Researcher: The target is a DUF370 domain-containing protein from Bacillota.

Target sequence: MFLHLGGDVIIPKEQVIAIIDMQSAKKAENNKEFIDQAENEELIFEITKKSKAKSFIVTSNNVFFSPISSLTLKKRSEENLGIE

Starting minibinder: MRKLKEFLKNFLIALGKDPSIVGYVNPGLPPEGPIFRVMKEVLKLIYTKSPKEIERLAEELVSQIN

In silico complex, binder last:
């Protein structure tokens, strides 16, 4: 039911729309513009600094920069099992 | 709301140009809201349509939301 995005941030899985790999997003020049737009419009919650972010999580309310990789977050969302 | 809508529009357009940027798409998106419905439609087609077709579809669908 919940997905841990790093730090103290835990959100309902239903709010997650997409999890984007930050390195892939940075390599495409067109993708840089939408990331910059999100920052300029105050949509981003920085769990970590942009330079350290491994994933970019789009939700129904806002966007997160997370230090956890998109692969790890995908595994967490698929397993449905809470932490111990 | 308007800022989030514009961000989602640009995200969908960028996604159409390079679908490989998405590591995970939530198949159980909530049913509410025209923005989420557009996201769900486009993301279903991300690997079956060309980047140009996704881009055109995203722009078309987002424009219908206001």
């Amino acid at each position: 039911m919940f997905l841990h995005l790093g730090g103290d941030v835990i959100i309902p899985k239903e709010q997650v729309i997409a999890i984007i790999d930050m390195q892939s997003a940075k390599k495409a020049e067109n993708n840089k513009e939408f990331i910059d737009q999100a920052e300029n419009e105050e949509l981003i919650f920085e769990i970590t600094k942009k330079s350290k972010a491994k994933s970019f999580i789009v939700t129904s309310n806002n966007v997160f920069f997370s230090p956890i990789s998109s692969l790890t977050l995908k595994k967490r969302s698929e397993e449905n099992l809470g932490i111990e | 709301m308007r800022k989030l809508k514009e961000f989602l529009k640009n995200f969908l357009i960028a996604l159409g140009k390079d679908p490989s940027i998405v590591g995970y798409v939530n198949p159980g998106l909530p049913p509410e809201g025209p923005i989420f419905r557009v996201m769900k439609e486009v993301l279903k087609l991300i690997y079956t349509k060309s980047p140009k077709e996704i881009e055109r579809l995203a722009e078309e669908l987002v424009s219908q939301i206001n």

Modeller: All structures and effects discussed here are a model's predictions, plausible but unverified by measurement.

Researcher: How should the binder mutation N26Y rank against the starting design?

Modeller: Level with it in predicted binding, so the start remains the incumbent. The start has no reliable placement on the target, whereas Y26, on the binder's strand, rests against target K13, V16, I19 and S77. Those contacts bring no evident advantage.

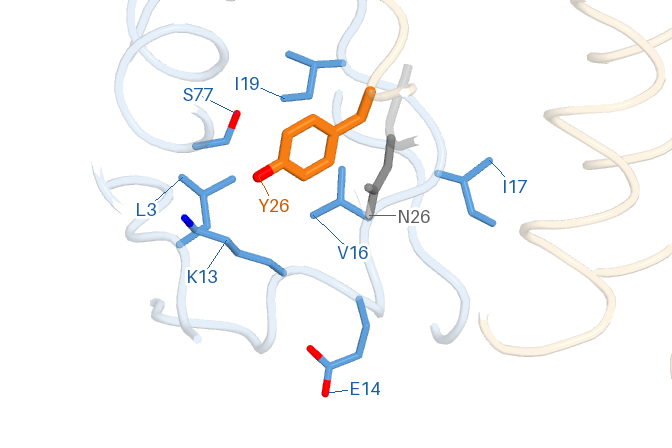
N26Y near target K13, V16, I19 and S77, with the old side chain gray, the new one orange and target residues blue. Dashes in these pictures mark polar contacts in a single prediction; the text follows the consensus of the predictions, so the two can differ.

Researcher: What is the net effect of I21K, in a binder loop?

Modeller: A predicted loss in binding, so I21 stays. Neither version docks convincingly, but replacing a hydrophobic side chain with a charged one may remove a useful nonpolar surface.

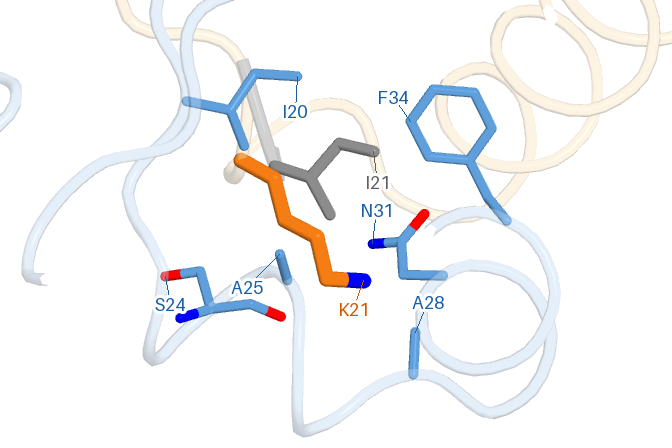
I21K beside target I20, S24, A25 and F34.

Researcher: What happens if we go with K3Y and N10Q, in the binder's first helix?

Modeller: Binding is expected to weaken, and both are dropped. One trades a charge for a ring and the other lengthens an amide, but with no dependable pose or separate comparison, neither can be blamed.

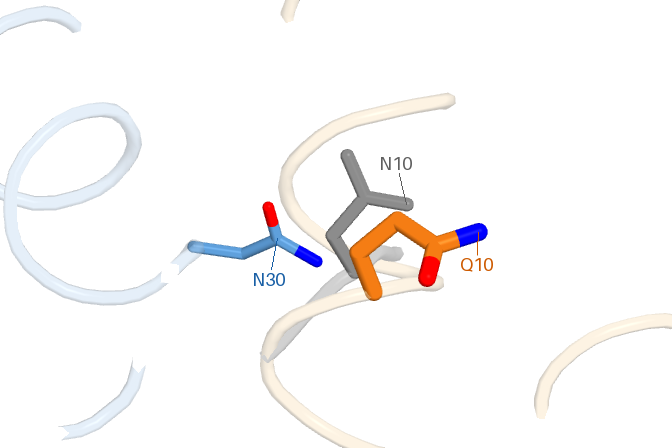
N10Q with target N30.

Researcher: Where does D18P, in the loop after that helix, rank?

Modeller: Below the incumbent in the predictions. Proline removes a charge and restricts the backbone, which might suit this loop poorly, though no trustworthy contacts support either explanation.

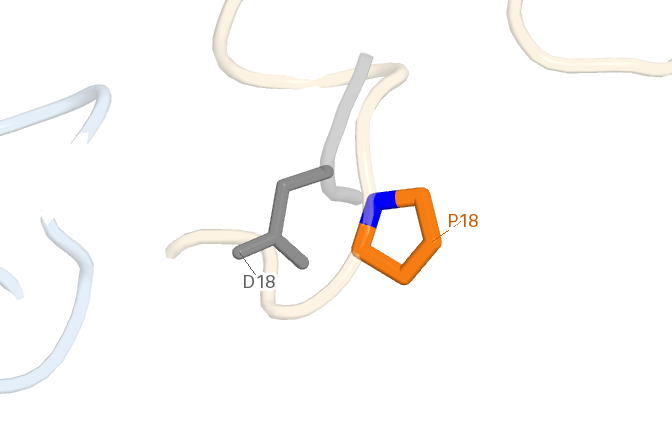
D18P, with no target residue close enough to draw.

Researcher: What is the net effect of F11Y, in the first helix?

Modeller: A loss in modelled binding. Tyrosine adds only a hydroxyl, so this position may prefer a wholly nonpolar ring. Both poses are too uncertain to show what the hydroxyl meets.

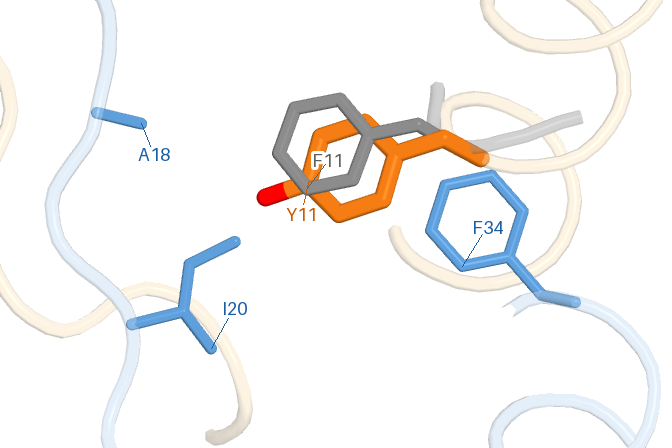
F11Y near target A18, I20 and F34.

Researcher: What happens with N10Y, one position earlier?

Modeller: Predicted binding is roughly unchanged, and the binder keeps N10. Exchanging the small amide for an aromatic ring leaves the placement unresolved.

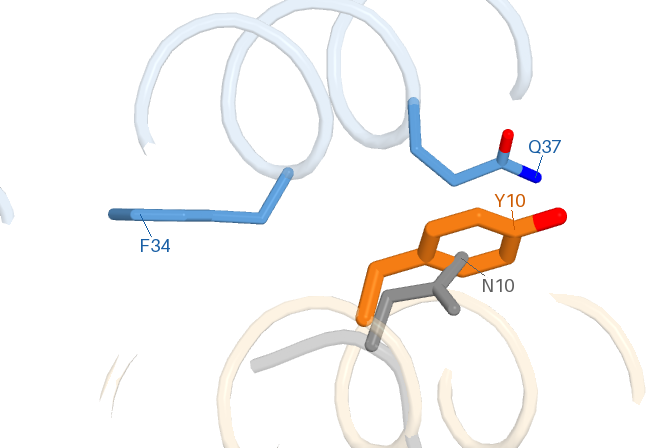
N10Y beside target F34 and Q37.

Researcher: How does F36W, in the binder's second helix, rank?

Modeller: Level with the incumbent, as computed, so F36 stays. The larger ring offers more surface, but the binder still finds no well-defined position.

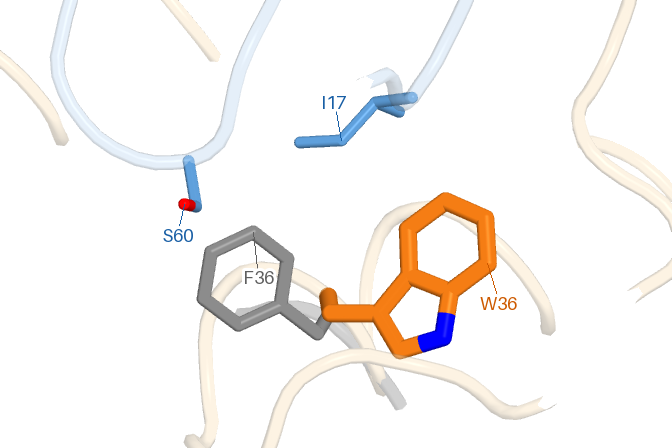
F36W with target I17 and S60.

Researcher: What is the net effect of A14S in the first helix with G23S in the strand?

Modeller: A predicted gain, making this the incumbent, and there is now a credible pose. Binder S14 lies against target F34, while binder S23 makes a backbone-to-backbone hydrogen bond with target I19 and another hydrogen bond to target S70. Replacing flexible glycine may steady the strand for pairing, but this step doesn't separate the two mutations.

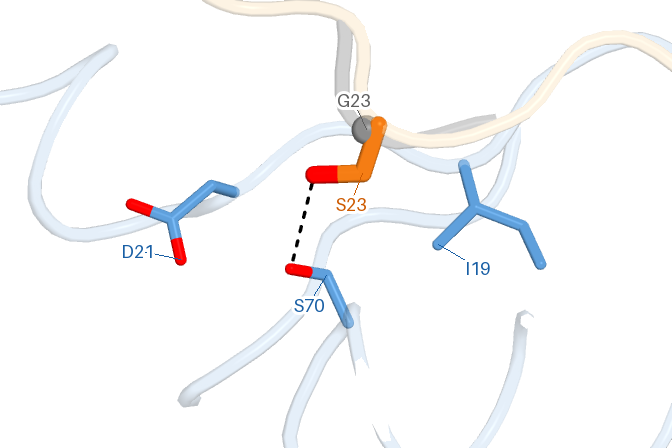
G23S near target I19, D21 and S70.

Researcher: What happens if we add I21F and F36L?

Modeller: Very little in modelled binding, so neither is kept. Binder F21 retains isoleucine's backbone bond with target D21 and its contacts with I20, S24, N31 and F34, adding A25. Binder L36 still meets target I17 but loses S60. The changes could offset each other, or both be minor.

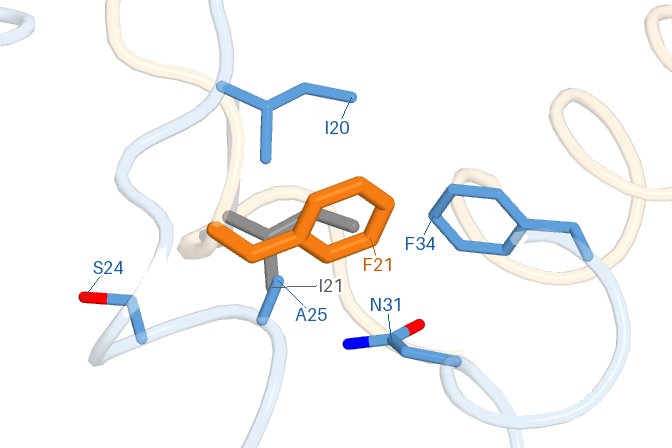
I21F among target I20, S24, A25, N31 and F34.

Researcher: How does L8R, in the first helix, rank when paired with S23D?

Modeller: Level in the predictions, so the incumbent stands. Binder L8 only grazes target V58, and arginine finds no lasting partner. Binder D23 keeps the bonds to target I19 and S70 but puts a negative charge near target D21. Contacts gained elsewhere, with target F34, E14 and I17, may compensate, although binder L4 loses target N61.

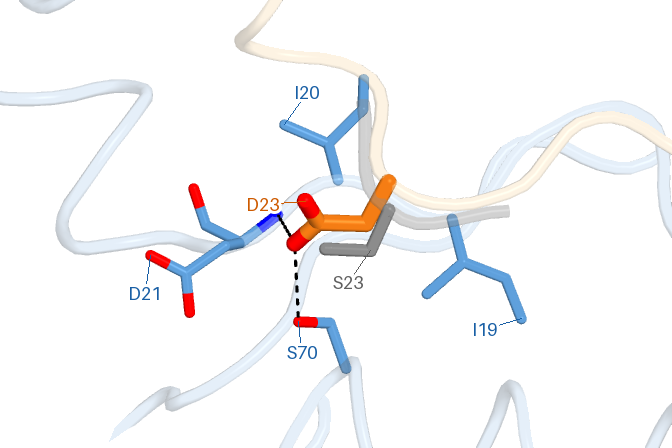
S23D beside target I19, D21 and S70.

Researcher: What is the net effect of F11I?

Modeller: A loss in predicted binding. The incumbent's F11 sits against target I20 and F34, and with isoleucine the pose becomes unreliable. Isoleucine is also hydrophobic, so the flat ring's shape or reach probably matters.

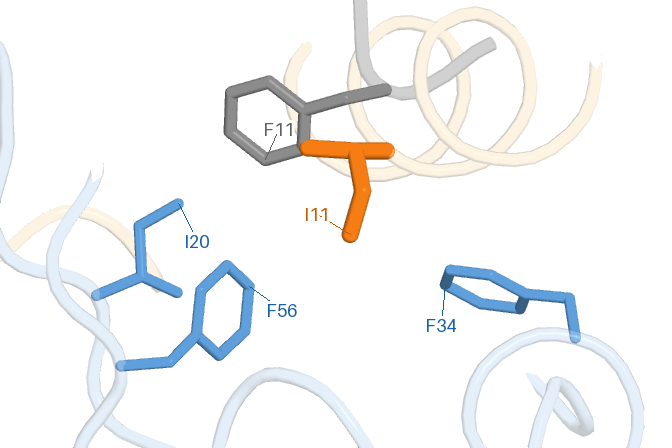
F11I near target I20, F34 and F56.

Researcher: And if we go with F11V?

Modeller: Binding is expected to weaken, again without a settled pose. Valine is shorter still and less comfortable in a helix, so it plausibly cannot span target I20 and F34 as phenylalanine does.

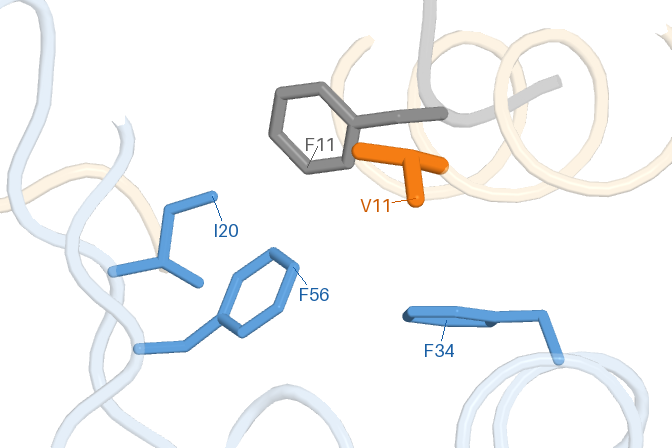
F11V near target I20, F34 and F56.

Researcher: Where does K3W with F11M rank?

Modeller: Below the incumbent in the model. Binder K3 contacts target L43 beforehand, and F11 contacts target I20 and F34; afterwards the binder cannot be placed reliably. Losing the ring at position 11 fits the earlier steps, but the bulky tryptophan may contribute.

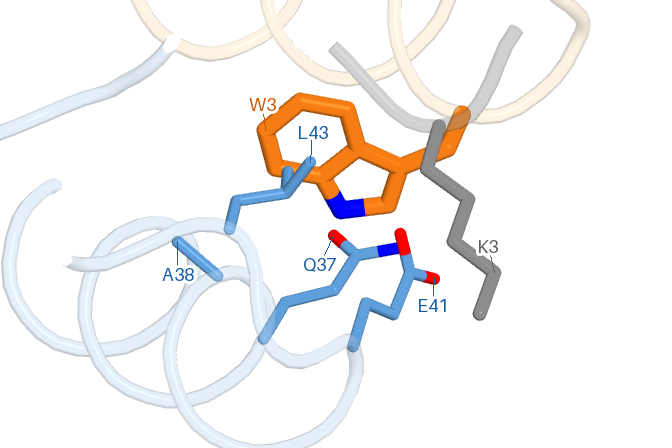
K3W with target Q37, A38, E41 and L43.

Researcher: What is the net effect of S14Q with D18L?

Modeller: No net effect is predicted, so both are set aside. Binder position 14 moves from target F34 to N30, and L18 loses aspartate's faint contact with target A28 and N31. The pose shifts too, with binder F7 leaving target A38 and L43 for E33. The helix seems to exchange one set of contacts for a comparable one.

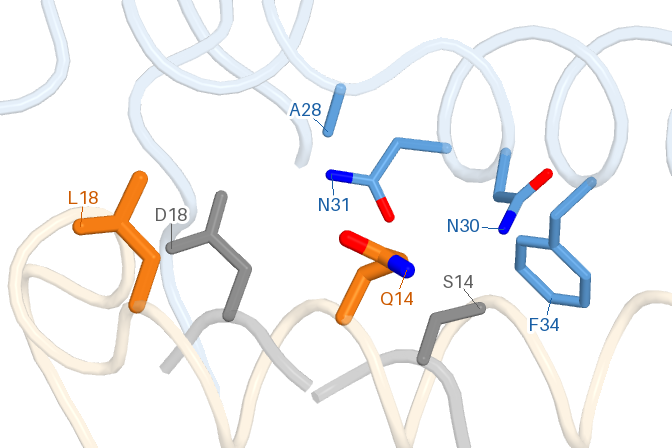
S14Q and D18L near target A28, N30, N31 and F34.

Researcher: What happens with L8G plus the strand mutation Y24L?

Modeller: Modelled binding gets weaker, and the pose becomes uncertain. Binder Y24 pairs its backbone with target I19 and lies against V16, I19, K74, S77 and E78, a broad surface that leucine may cover poorly. Binder L8 has little contact to lose, but glycine could loosen its helix, so either mutation may be responsible.

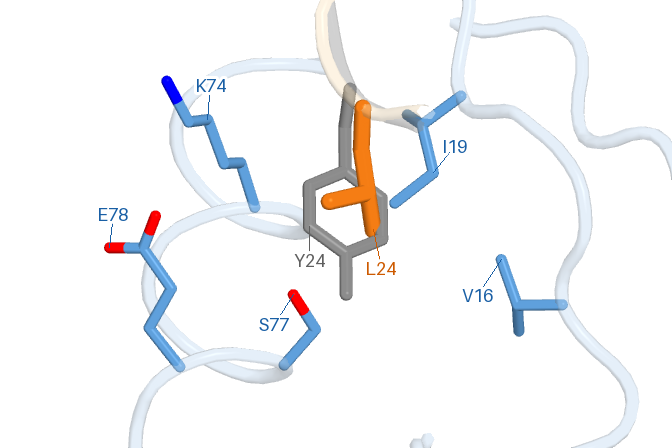
Y24L among target V16, I19, K74, S77 and E78.

Researcher: How does F11W with F36I rank?

Modeller: Below the incumbent, by prediction. Binder F11's contacts with target I20 and F34, and F36's with target I17 and S60, give way to an ill-defined pose. Earlier variants at position 36 rank level, so I suspect the oversized tryptophan, though it isn't isolated here.

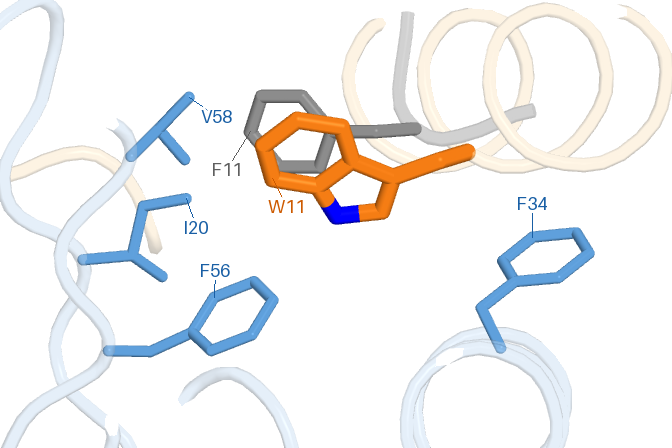
F11W near target I20, F34, F56 and V58.

Researcher: What is the net effect of M1S, at the binder's N-terminus, with S23V?

Modeller: A gain in predicted binding, and both pass into the new incumbent. Binder V23 keeps the backbone bond with target I19 and replaces serine's hydrogen bond to target S70 with packing against I19 and S70. Valine favors strands and suits a nonpolar neighbor. Position 1 has no consistent contact either way, so S23V is the likelier contributor, though unproven. Binder L4 also loses target N61.

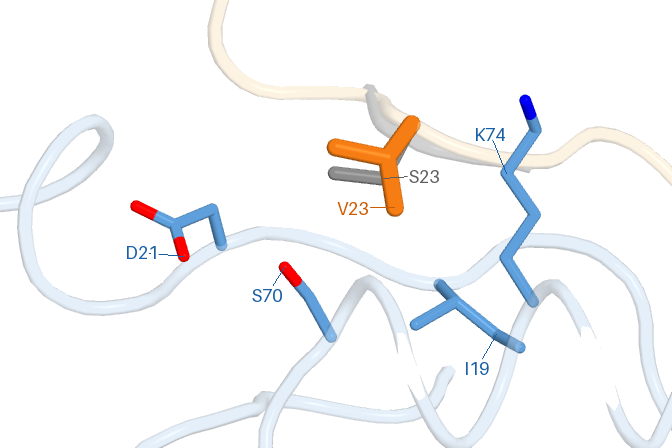
S23V beside target I19, D21, S70 and K74.

Researcher: What happens if we go with F7A, in the first helix?

Modeller: Predicted binding improves greatly, and this becomes the incumbent. Binder F7 touches target F34, A38, L43, F56 and V63, whereas alanine sits against E33, F34 and Q37 on the target's helix. Binder L4 gains target F34 and Q37, and binder S1 hydrogen-bonds to target E41. Binder K3, N10 and F11 lose contacts with target E41, Q37 and I20, respectively. My inference is that the ring, despite its many contacts, keeps the two helices from seating well together.

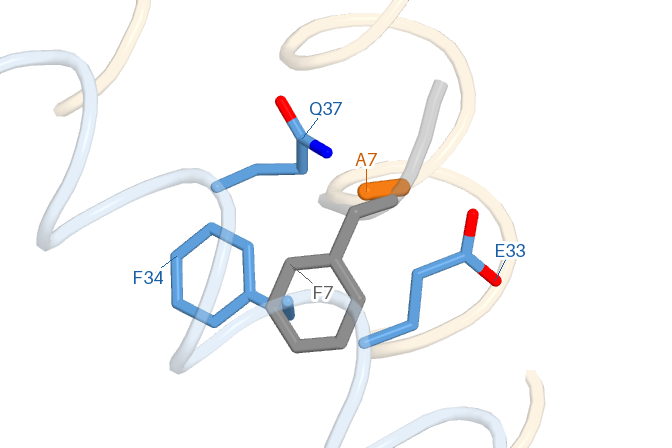
F7A with target E33, F34 and Q37.

Researcher: Which design is best overall?

Modeller: The one carrying M1S, F7A, A14S and G23V relative to the start. It ranks far above the start in predicted binding, and its interface is modelled with confidence.

Its sequence: SRKLKEALKNFLISLGKDPSIVVYVNPGLPPEGPIFRVMKEVLKLIYTKSPKEIERLAEELVSQIN

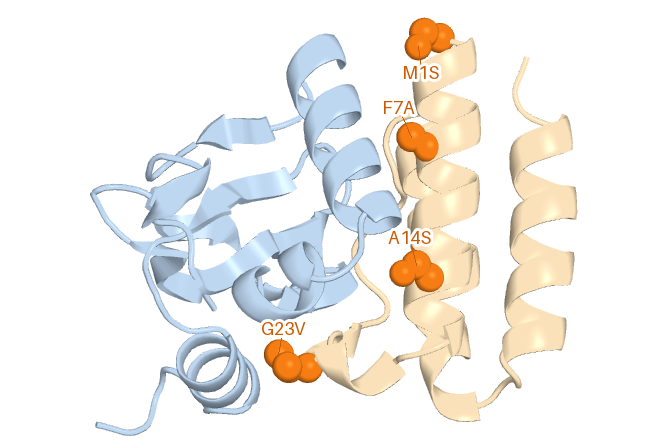
The whole final complex, with the target pale blue, the binder pale orange and side chains that differ from the start as orange spheres.

Researcher: What does this target want from a binder?

Modeller: The predictions favor a strand that pairs with the target's own, with binder I21, V23, Y24 and N26 making backbone bonds along target I17, I19 and D21. Position 23 appears to suit a compact, branched, nonpolar side chain. Tyrosine at 24 reaches across to target K74, S77 and E78, though its importance is never isolated.

They also favor a helix fitted around target F34, with small alanine at binder position 7, leucines at 4 and 8, and phenylalanine at 11 meeting target N31, F34 and F56. Binder S1 and S14 add hydrogen bonds to target E41 and N31 at either end. In the second helix, binder F36 covers target L43 and S60 through V63, while binder M39 and L43 offer nonpolar surface to target F34, V58, I17 and A18. Binder L29 and E32 contribute backbone bonds to target E14 and S60.

The predictions argue against phenylalanine at binder position 7, lysine at 21 and proline at 18. Most consistently, they argue against replacing F11, since every variant that does so ranks lower, whether the mutation comes alone or in a pair.